Mutating a helical minibinder against a bacterial YCII-related protein

The binder covered a largely helical surface of its target, a bacterial YCII-related domain-containing protein. Nonpolar and aromatic side chains lay in the middle of this surface, with glutamates, an arginine and the amino terminus around its edges.

Target sequence: MVPEKQLFIVVRRYGPPYDAERALEAQSEWEAHRVFMNALEAEGIVRLGGPLEGAGEVLLVFRAAEAEEIEQWLANDPWTRSGILSTTRIVPWNLRIGKIA

Starting binder sequence: SEKEAFREMLRAARVINIIAAIAIAKSAKTVEEADREKKENLSLLDSMFKRLERKTGGDEELLEELEEAYEEVKEEIEEEFEKRRKELEEQ

Structure prediction before any mutation:
């Protein structure tokens, strides 16, 4: 039986292979990462995403049935494989203010 | 419906695994890296589809759809990495 999909807050941190002296678009495998994340958005899996200013972190909003599903989706990200990003939190999120279309 | 929700998950699994294979194969810089990444993609595919299989609840129609999708995606992953392997061997 497939559980209902819900929203999750997902936080990722930059790891050692990330070069803080380079722009995001200049990082190793940026294009591969960008294409993969755009595909997740196009499939409705990722709803919102972007870096958190000054924190060395990325915030994503996922639509998924459970946290394990999110881990499996992100395991295919080239930046997960290289270690540029790793996931630190996956938390169900009850959206009370605002809308995600 | 539960069947529609399953089919939506199955479609996403097909698309995302194929796009990942394309992106990761393109990023491989040595034959050894391409071979390693191919094995990782195939291992993840197996784990993901094993999880999806349990969500079929044993429904024969959904199991057939799952098997067909699995074979299609597996073939595509193998093709993308073989293409990259040949490119690297020509360098």
């Amino acid at each position: 039986m497939v559980p209902e999909k819900q929203l999750f807050i997902v936080v990722r941190r930059y790891g050692p292979p990330y070069d803080a002296e380079r722009a995001l678009e200049a990082q190793s495998e940026w294009e591969a990462h960008r294409v993969f994340m755009n595909a997740l958005e196009a499939e409705g899996i990722v709803r919102l995403g972007g870096p958190l200013e000054g924190a060395g972190e990325v915030l994503l909003v996922f639509r998924a049935a459970e946290a394990e599903e999110i881990e499996q989706w992100l395991a295919n990200d080239p930046w997960t494989r290289s270690g540029i990003l790793s996931t630190t939190r996956i938390v169900p999120w009850n959206l009370r203010i605002g809308k995600i279309a | 419906s539960e069947k529609e929700a399953f089919r939506e998950m199955l479609r996403a699994a097909r698309v995302i695994n194929i796009i990942a294979a394309i992106a990761i194969a393109k990023s491989a810089k040595t034959v050894e890296e391409a071979d390693r990444e191919k094995k990782e993609n195939l291992s993840l595919l197996d784990s993901m589809f094993k999880r999806l299989e349990r969500k079929t609840g044993g429904d024969e129609e959904l199991l057939e759809e799952l098997e067909e999708a699995y074979e299609e995606v597996k073939e595509e992953i193998e093709e993308e990495f073989e293409k990259r392997r040949k490119e690297l061997e020509e360098q």

All structures and effects described here came from prediction, not measurement, and real binding may differ.

The binder's first helix laid Ile16 against target Phe36, Ala39, Leu40, Glu43 and Trp73. Its second helix ran past target Arg81, Asn76 and Gln72 toward Glu66. Each mutant was built on and compared with the best design so far, called the reference.

The L44E mutation compromised predicted affinity for the target. In the second helix, binder Leu44 had packed against target Ala75 and Asn76, whereas glutamate touched only Ala75. Binder Ser47 gained hydrogen bonding to target Gln72, but this apparently did not offset a charge placed without a partner.

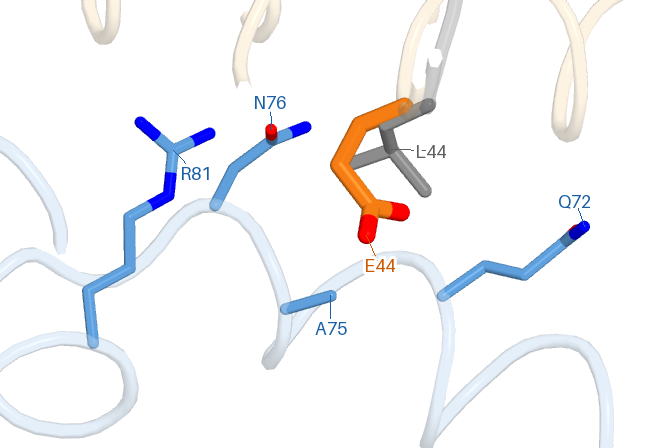
L44E with target Gln72, Ala75, Asn76 and Arg81, showing the old side chain in gray, the new in orange and target residues in blue. Dashes in these pictures mark polar contacts in a single prediction; the text follows the consensus of the predictions, so the two can differ.

With N17G, the binder was predicted to bind far less tightly. Asn17, in its first helix, had hydrogen-bonded to target Asn76, and the mutant could not be placed on the target with confidence. Glycine both removes the side chain and makes a helix more flexible, so the lost bond was not necessarily the cause.

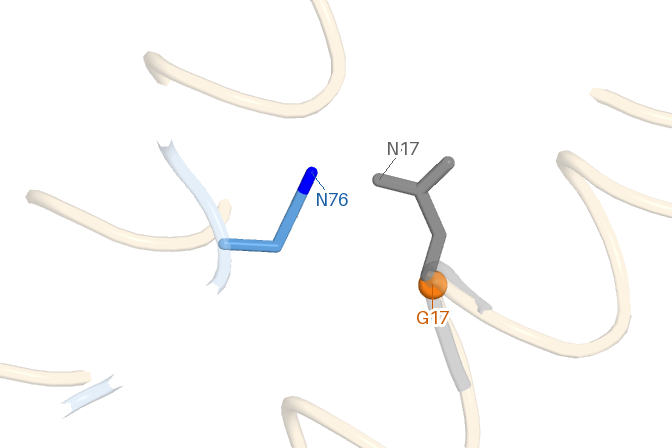
N17G with target Asn76.

S47D+M48F was expected to weaken binding greatly. Binder residue 47 only grazed target Gln72 before and after, and Phe48 kept methionine's packing against target Gln72 and Trp73, adding a backbone hydrogen bond to Gln72. However, binder Asn17 and Asn41 lost their hydrogen bonds to target Asn76 and Arg81, respectively. The rigid ring may have shifted the helices, although the aspartate could also have been responsible.

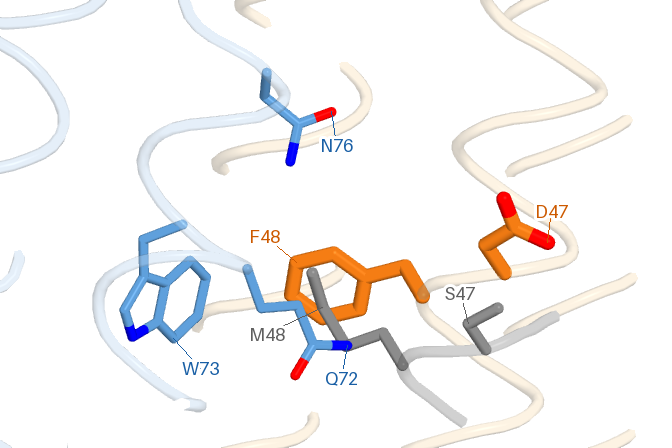
S47D+M48F with target Gln72, Trp73 and Asn76.

For mutant L44N, predicted affinity rose far above that of the reference. Where leucine had only packed, binder Asn44 hydrogen-bonded to target Asn76 and the backbone of Ala75. Binder Ser47 also gained a backbone hydrogen bond to target Gln72, and binder Arg54 a salt bridge to target Glu68. A short, neutral amide seemed well matched to this polar spot, and the mutant became the reference.

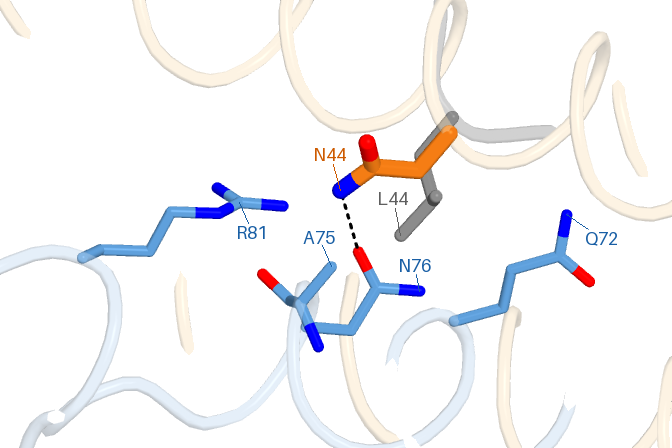
L44N with target Gln72, Ala75, Asn76 and Arg81.

The E37L+E40M mutations severely compromised predicted affinity. Binder Glu37 had formed a salt bridge with target Arg81, which leucine scarcely reached. Met40 packed against Arg81 as glutamate had, but binder Asn41 lost its hydrogen bond there. Removing both acids probably left the arginine's charge poorly compensated.

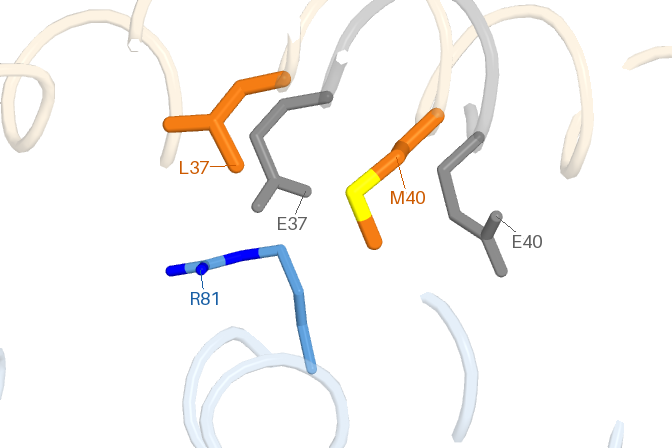
E37L+E40M with target Arg81.

With V15L, the binder appeared in the prediction to bind much less tightly. Leucine packed against target Glu43 as valine had, but binder Ala12, Ile16 and Ile24 lost contact with target Trp73, Glu43 and Asn76, respectively. The larger nonpolar group offered the carboxylate no partner and may have unseated the first helix.

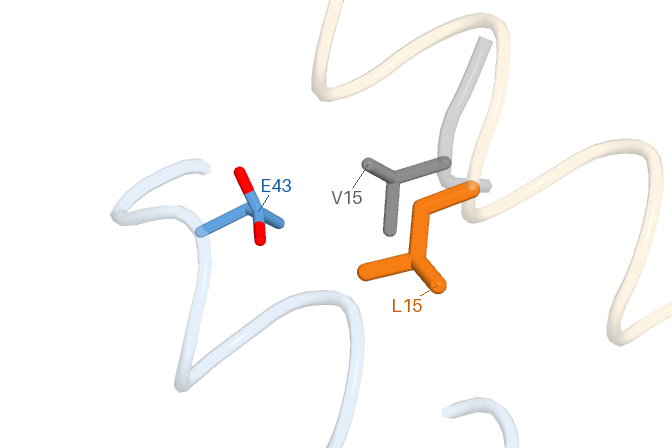
V15L with target Glu43.

F6V+M9G was expected to weaken binding. Binder Phe6 had brushed target Val2, and binder Met9 had packed against target Val2 and Lys5. Neither smaller replacement kept a steady contact, and packing on target Ala32 and Ala39 was lost farther along the helix. Bulk near the target's amino terminus may have helped hold that helix in place.

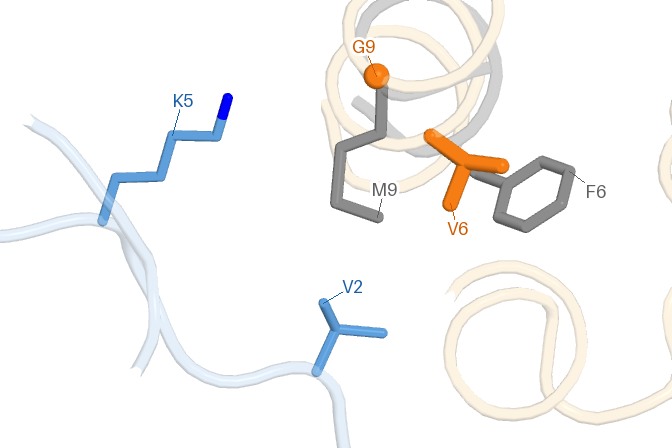
F6V+M9G with target Val2 and Lys5.

For mutant E37N+M48W, predicted affinity fell far below that of the reference, and no reliable binding arrangement emerged. Asparagine removed the charge that binder Glu37 had paired with target Arg81, while tryptophan may have crowded target Gln72 and Trp73. Their effects could not be separated.

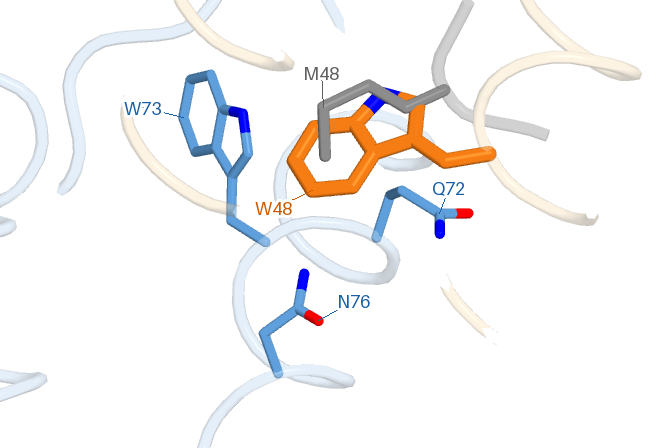
M48W with target Gln72, Trp73 and Asn76.

The N44Q mutation sharply reduced predicted affinity. Binder Gln44 merely packed against target Ala75, losing asparagine's hydrogen bonds to that residue's backbone and to Asn76. Glutamine carries the same amide one methylene farther out, so reach seemed to matter as well as chemistry. The equally long glutamate had also failed to make these bonds.

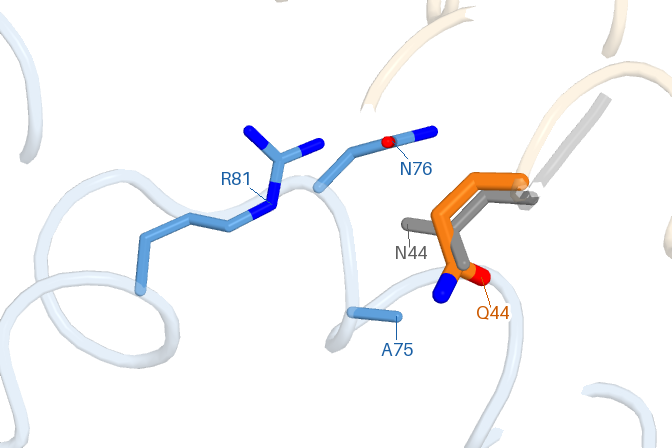
N44Q with target Ala75, Asn76 and Arg81.

With V15R+K55Y, the binder was predicted to bind more tightly. Binder Arg15 replaced valine's simple packing on target Glu43 with a salt bridge. Binder Tyr55 exchanged lysine's salt bridge to target Glu66 for a hydrogen bond, kept the contact with target Pro3 and added one with Val2. Tyrosine can serve such a mixed site with both ring and hydroxyl. Either mutation might have supplied the gain, and both passed into the new reference alongside L44N.

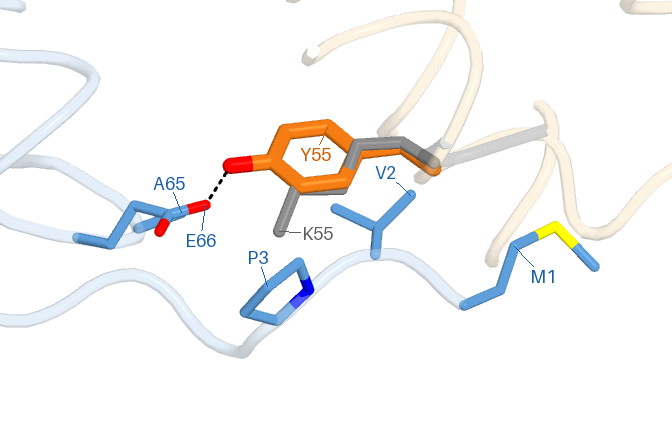
K55Y with target Met1, Val2, Pro3, Ala65 and Glu66.

M9F was expected to leave binding about as it was. Methionine had packed against target Val2 and Lys5, whereas binder Phe9 lay against target Lys5, Glu69 and Trp73. Nearby, binder Arg51 gained salt bridges to target Glu66 and Glu68, while binder Arg54 lost its bridge to Glu68. The exchanges apparently balanced, and Met9 was retained.

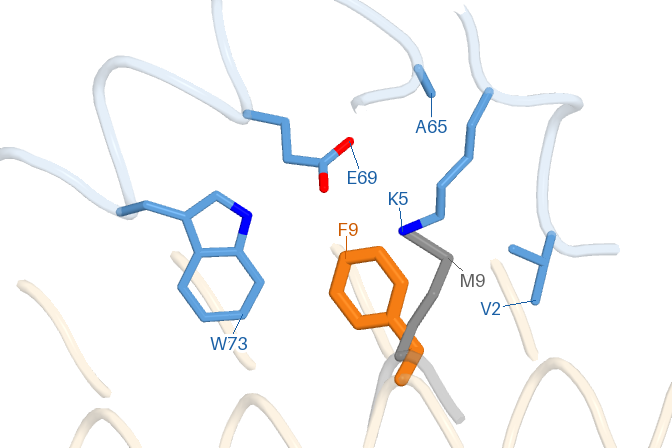
M9F with target Val2, Lys5, Ala65, Glu69 and Trp73.

For mutant R15Y+M48H, predicted affinity decreased. Binder Tyr15 packed against target Ala39 and Glu43 but could not form arginine's salt bridge, although binder Arg11 picked one up with Glu43. His48 kept the contacts with target Gln72 and Trp73, possibly with a poorer fit than flexible methionine. Either change could have caused the decline.

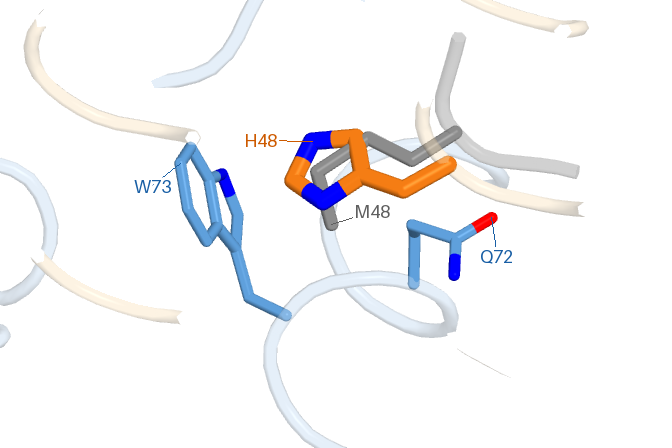
M48H with target Gln72 and Trp73.

The N17I+S27L mutations left predicted affinity essentially intact. Binder Ile17 gave up the hydrogen bond to target Asn76, and Leu27 packed against target Glu29 as serine had. The Asn17 bond thus looked dispensable, at least in this setting, suggesting that N17G had suffered from flexibility or lost bulk. The reference stayed unchanged.

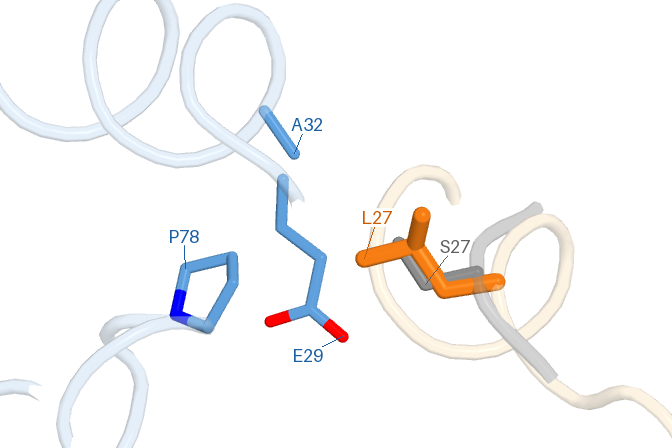
S27L with target Glu29, Ala32 and Pro78.

With E2Y, the binder was predicted to bind about as tightly as before. Binder Glu2 had touched target Met1 and hydrogen-bonded to the backbone of Met1 and Val2. Tyrosine packed against both instead, and binder Tyr55 gained a backbone hydrogen bond to Met1. This probably mobile edge seemed to accept either chemistry, and Glu2 was kept.

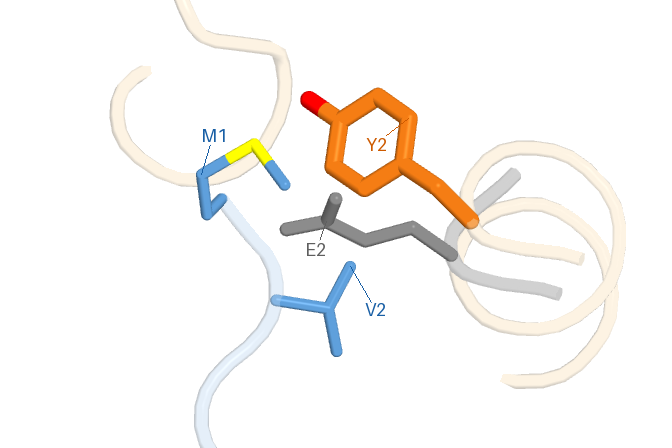
E2Y with target Met1 and Val2.

A5G+A20G was expected to have little effect on binding. Binder residue 5 lost a marginal contact with target Val2. Residue 20 lost its packing on target Phe36 and barely reached Asn76, but binder Ile19 and Ala23 gained contacts with target Phe36 and Pro78, respectively, perhaps compensating. Glycine was therefore tolerated at some helical positions, although neither mutation was adopted.

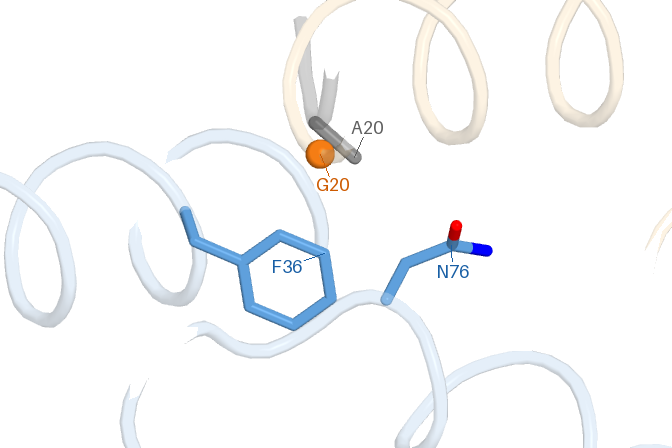
A20G with target Phe36 and Asn76.

For mutant M48L+R51Q, predicted affinity dropped steeply. Binder Leu48 kept contact with target Trp73 but not Gln72. Binder Arg51 had lain along target Glu66, Glu68, Glu69 and Gln72, hydrogen-bonding to the last. Glutamine bonded to Glu66 instead and no longer reached Glu68. Shorter reach at both positions, and the loss of positive charge beside an acidic cluster, offered plausible explanations.

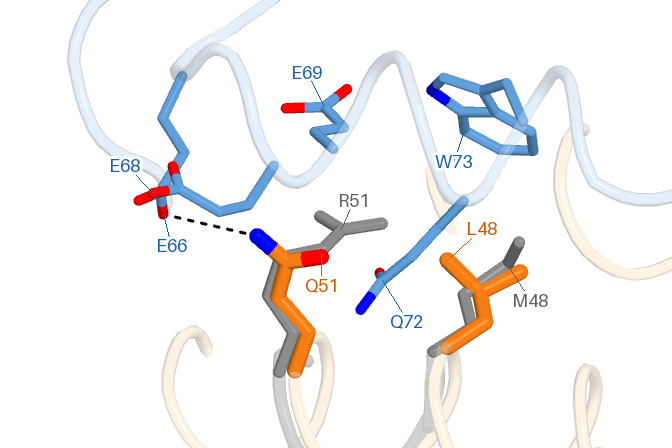
M48L+R51Q with target Glu66, Glu68, Glu69, Gln72 and Trp73.

The R51M+Y55V mutations lowered predicted affinity. Binder Met51 still packed against target Glu68, Glu69 and Gln72, and Val55 against target Val2 and Pro3. However, both lost contact with target Glu66, and the hydrogen bond from residue 51 to Gln72 disappeared. Nonpolar packing alone seemed insufficient on this acidic patch.

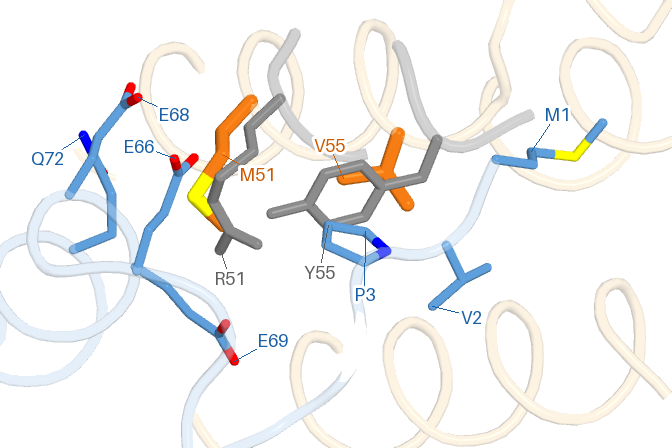
R51M+Y55V with target Met1, Val2, Pro3, Glu66, Glu68, Glu69 and Gln72.

The best design overall was V15R+L44N+K55Y, which had a confidently modelled interface and was predicted to bind far better than the starting binder.

Final binder sequence: SEKEAFREMLRAARRINIIAAIAIAKSAKTVEEADREKKENLSNLDSMFKRLERYTGGDEELLEELEEAYEEVKEEIEEEFEKRRKELEEQ

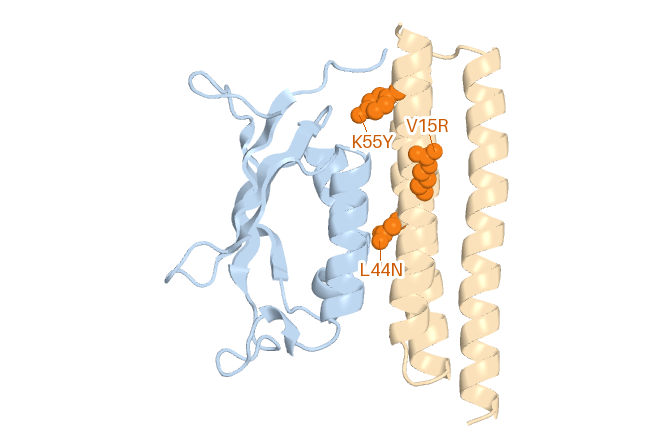
The final complex, with the target in pale blue, the binder in pale orange and side chains that differ from the start as orange spheres.

Overall, the predictions favored a nonpolar center surrounded by well-matched polar groups. Binder Ile16, never mutated, covered the patch around target Phe36, and Met48 lay against target Gln72 and Trp73. The clearest preference was for a short amide, Asn44, beside target Asn76. Evidence from paired mutations also favored Arg15 opposite target Glu43, Glu37 opposite target Arg81, Arg51 along the acidic cluster, and Tyr55 between target Pro3 and Glu66.

Binder positions 2, 5, 20 and 27 allowed some latitude, and position 9 accepted another large nonpolar residue. The predictions argued against glutamate or glutamine at 44, leucine at 15, glycine at 17, shrinking 6 and 9 together, and removing the charges that faced the target's charged edges. They also counseled keeping Met48, since every replacement, though always accompanied by a second mutation, was expected to weaken binding.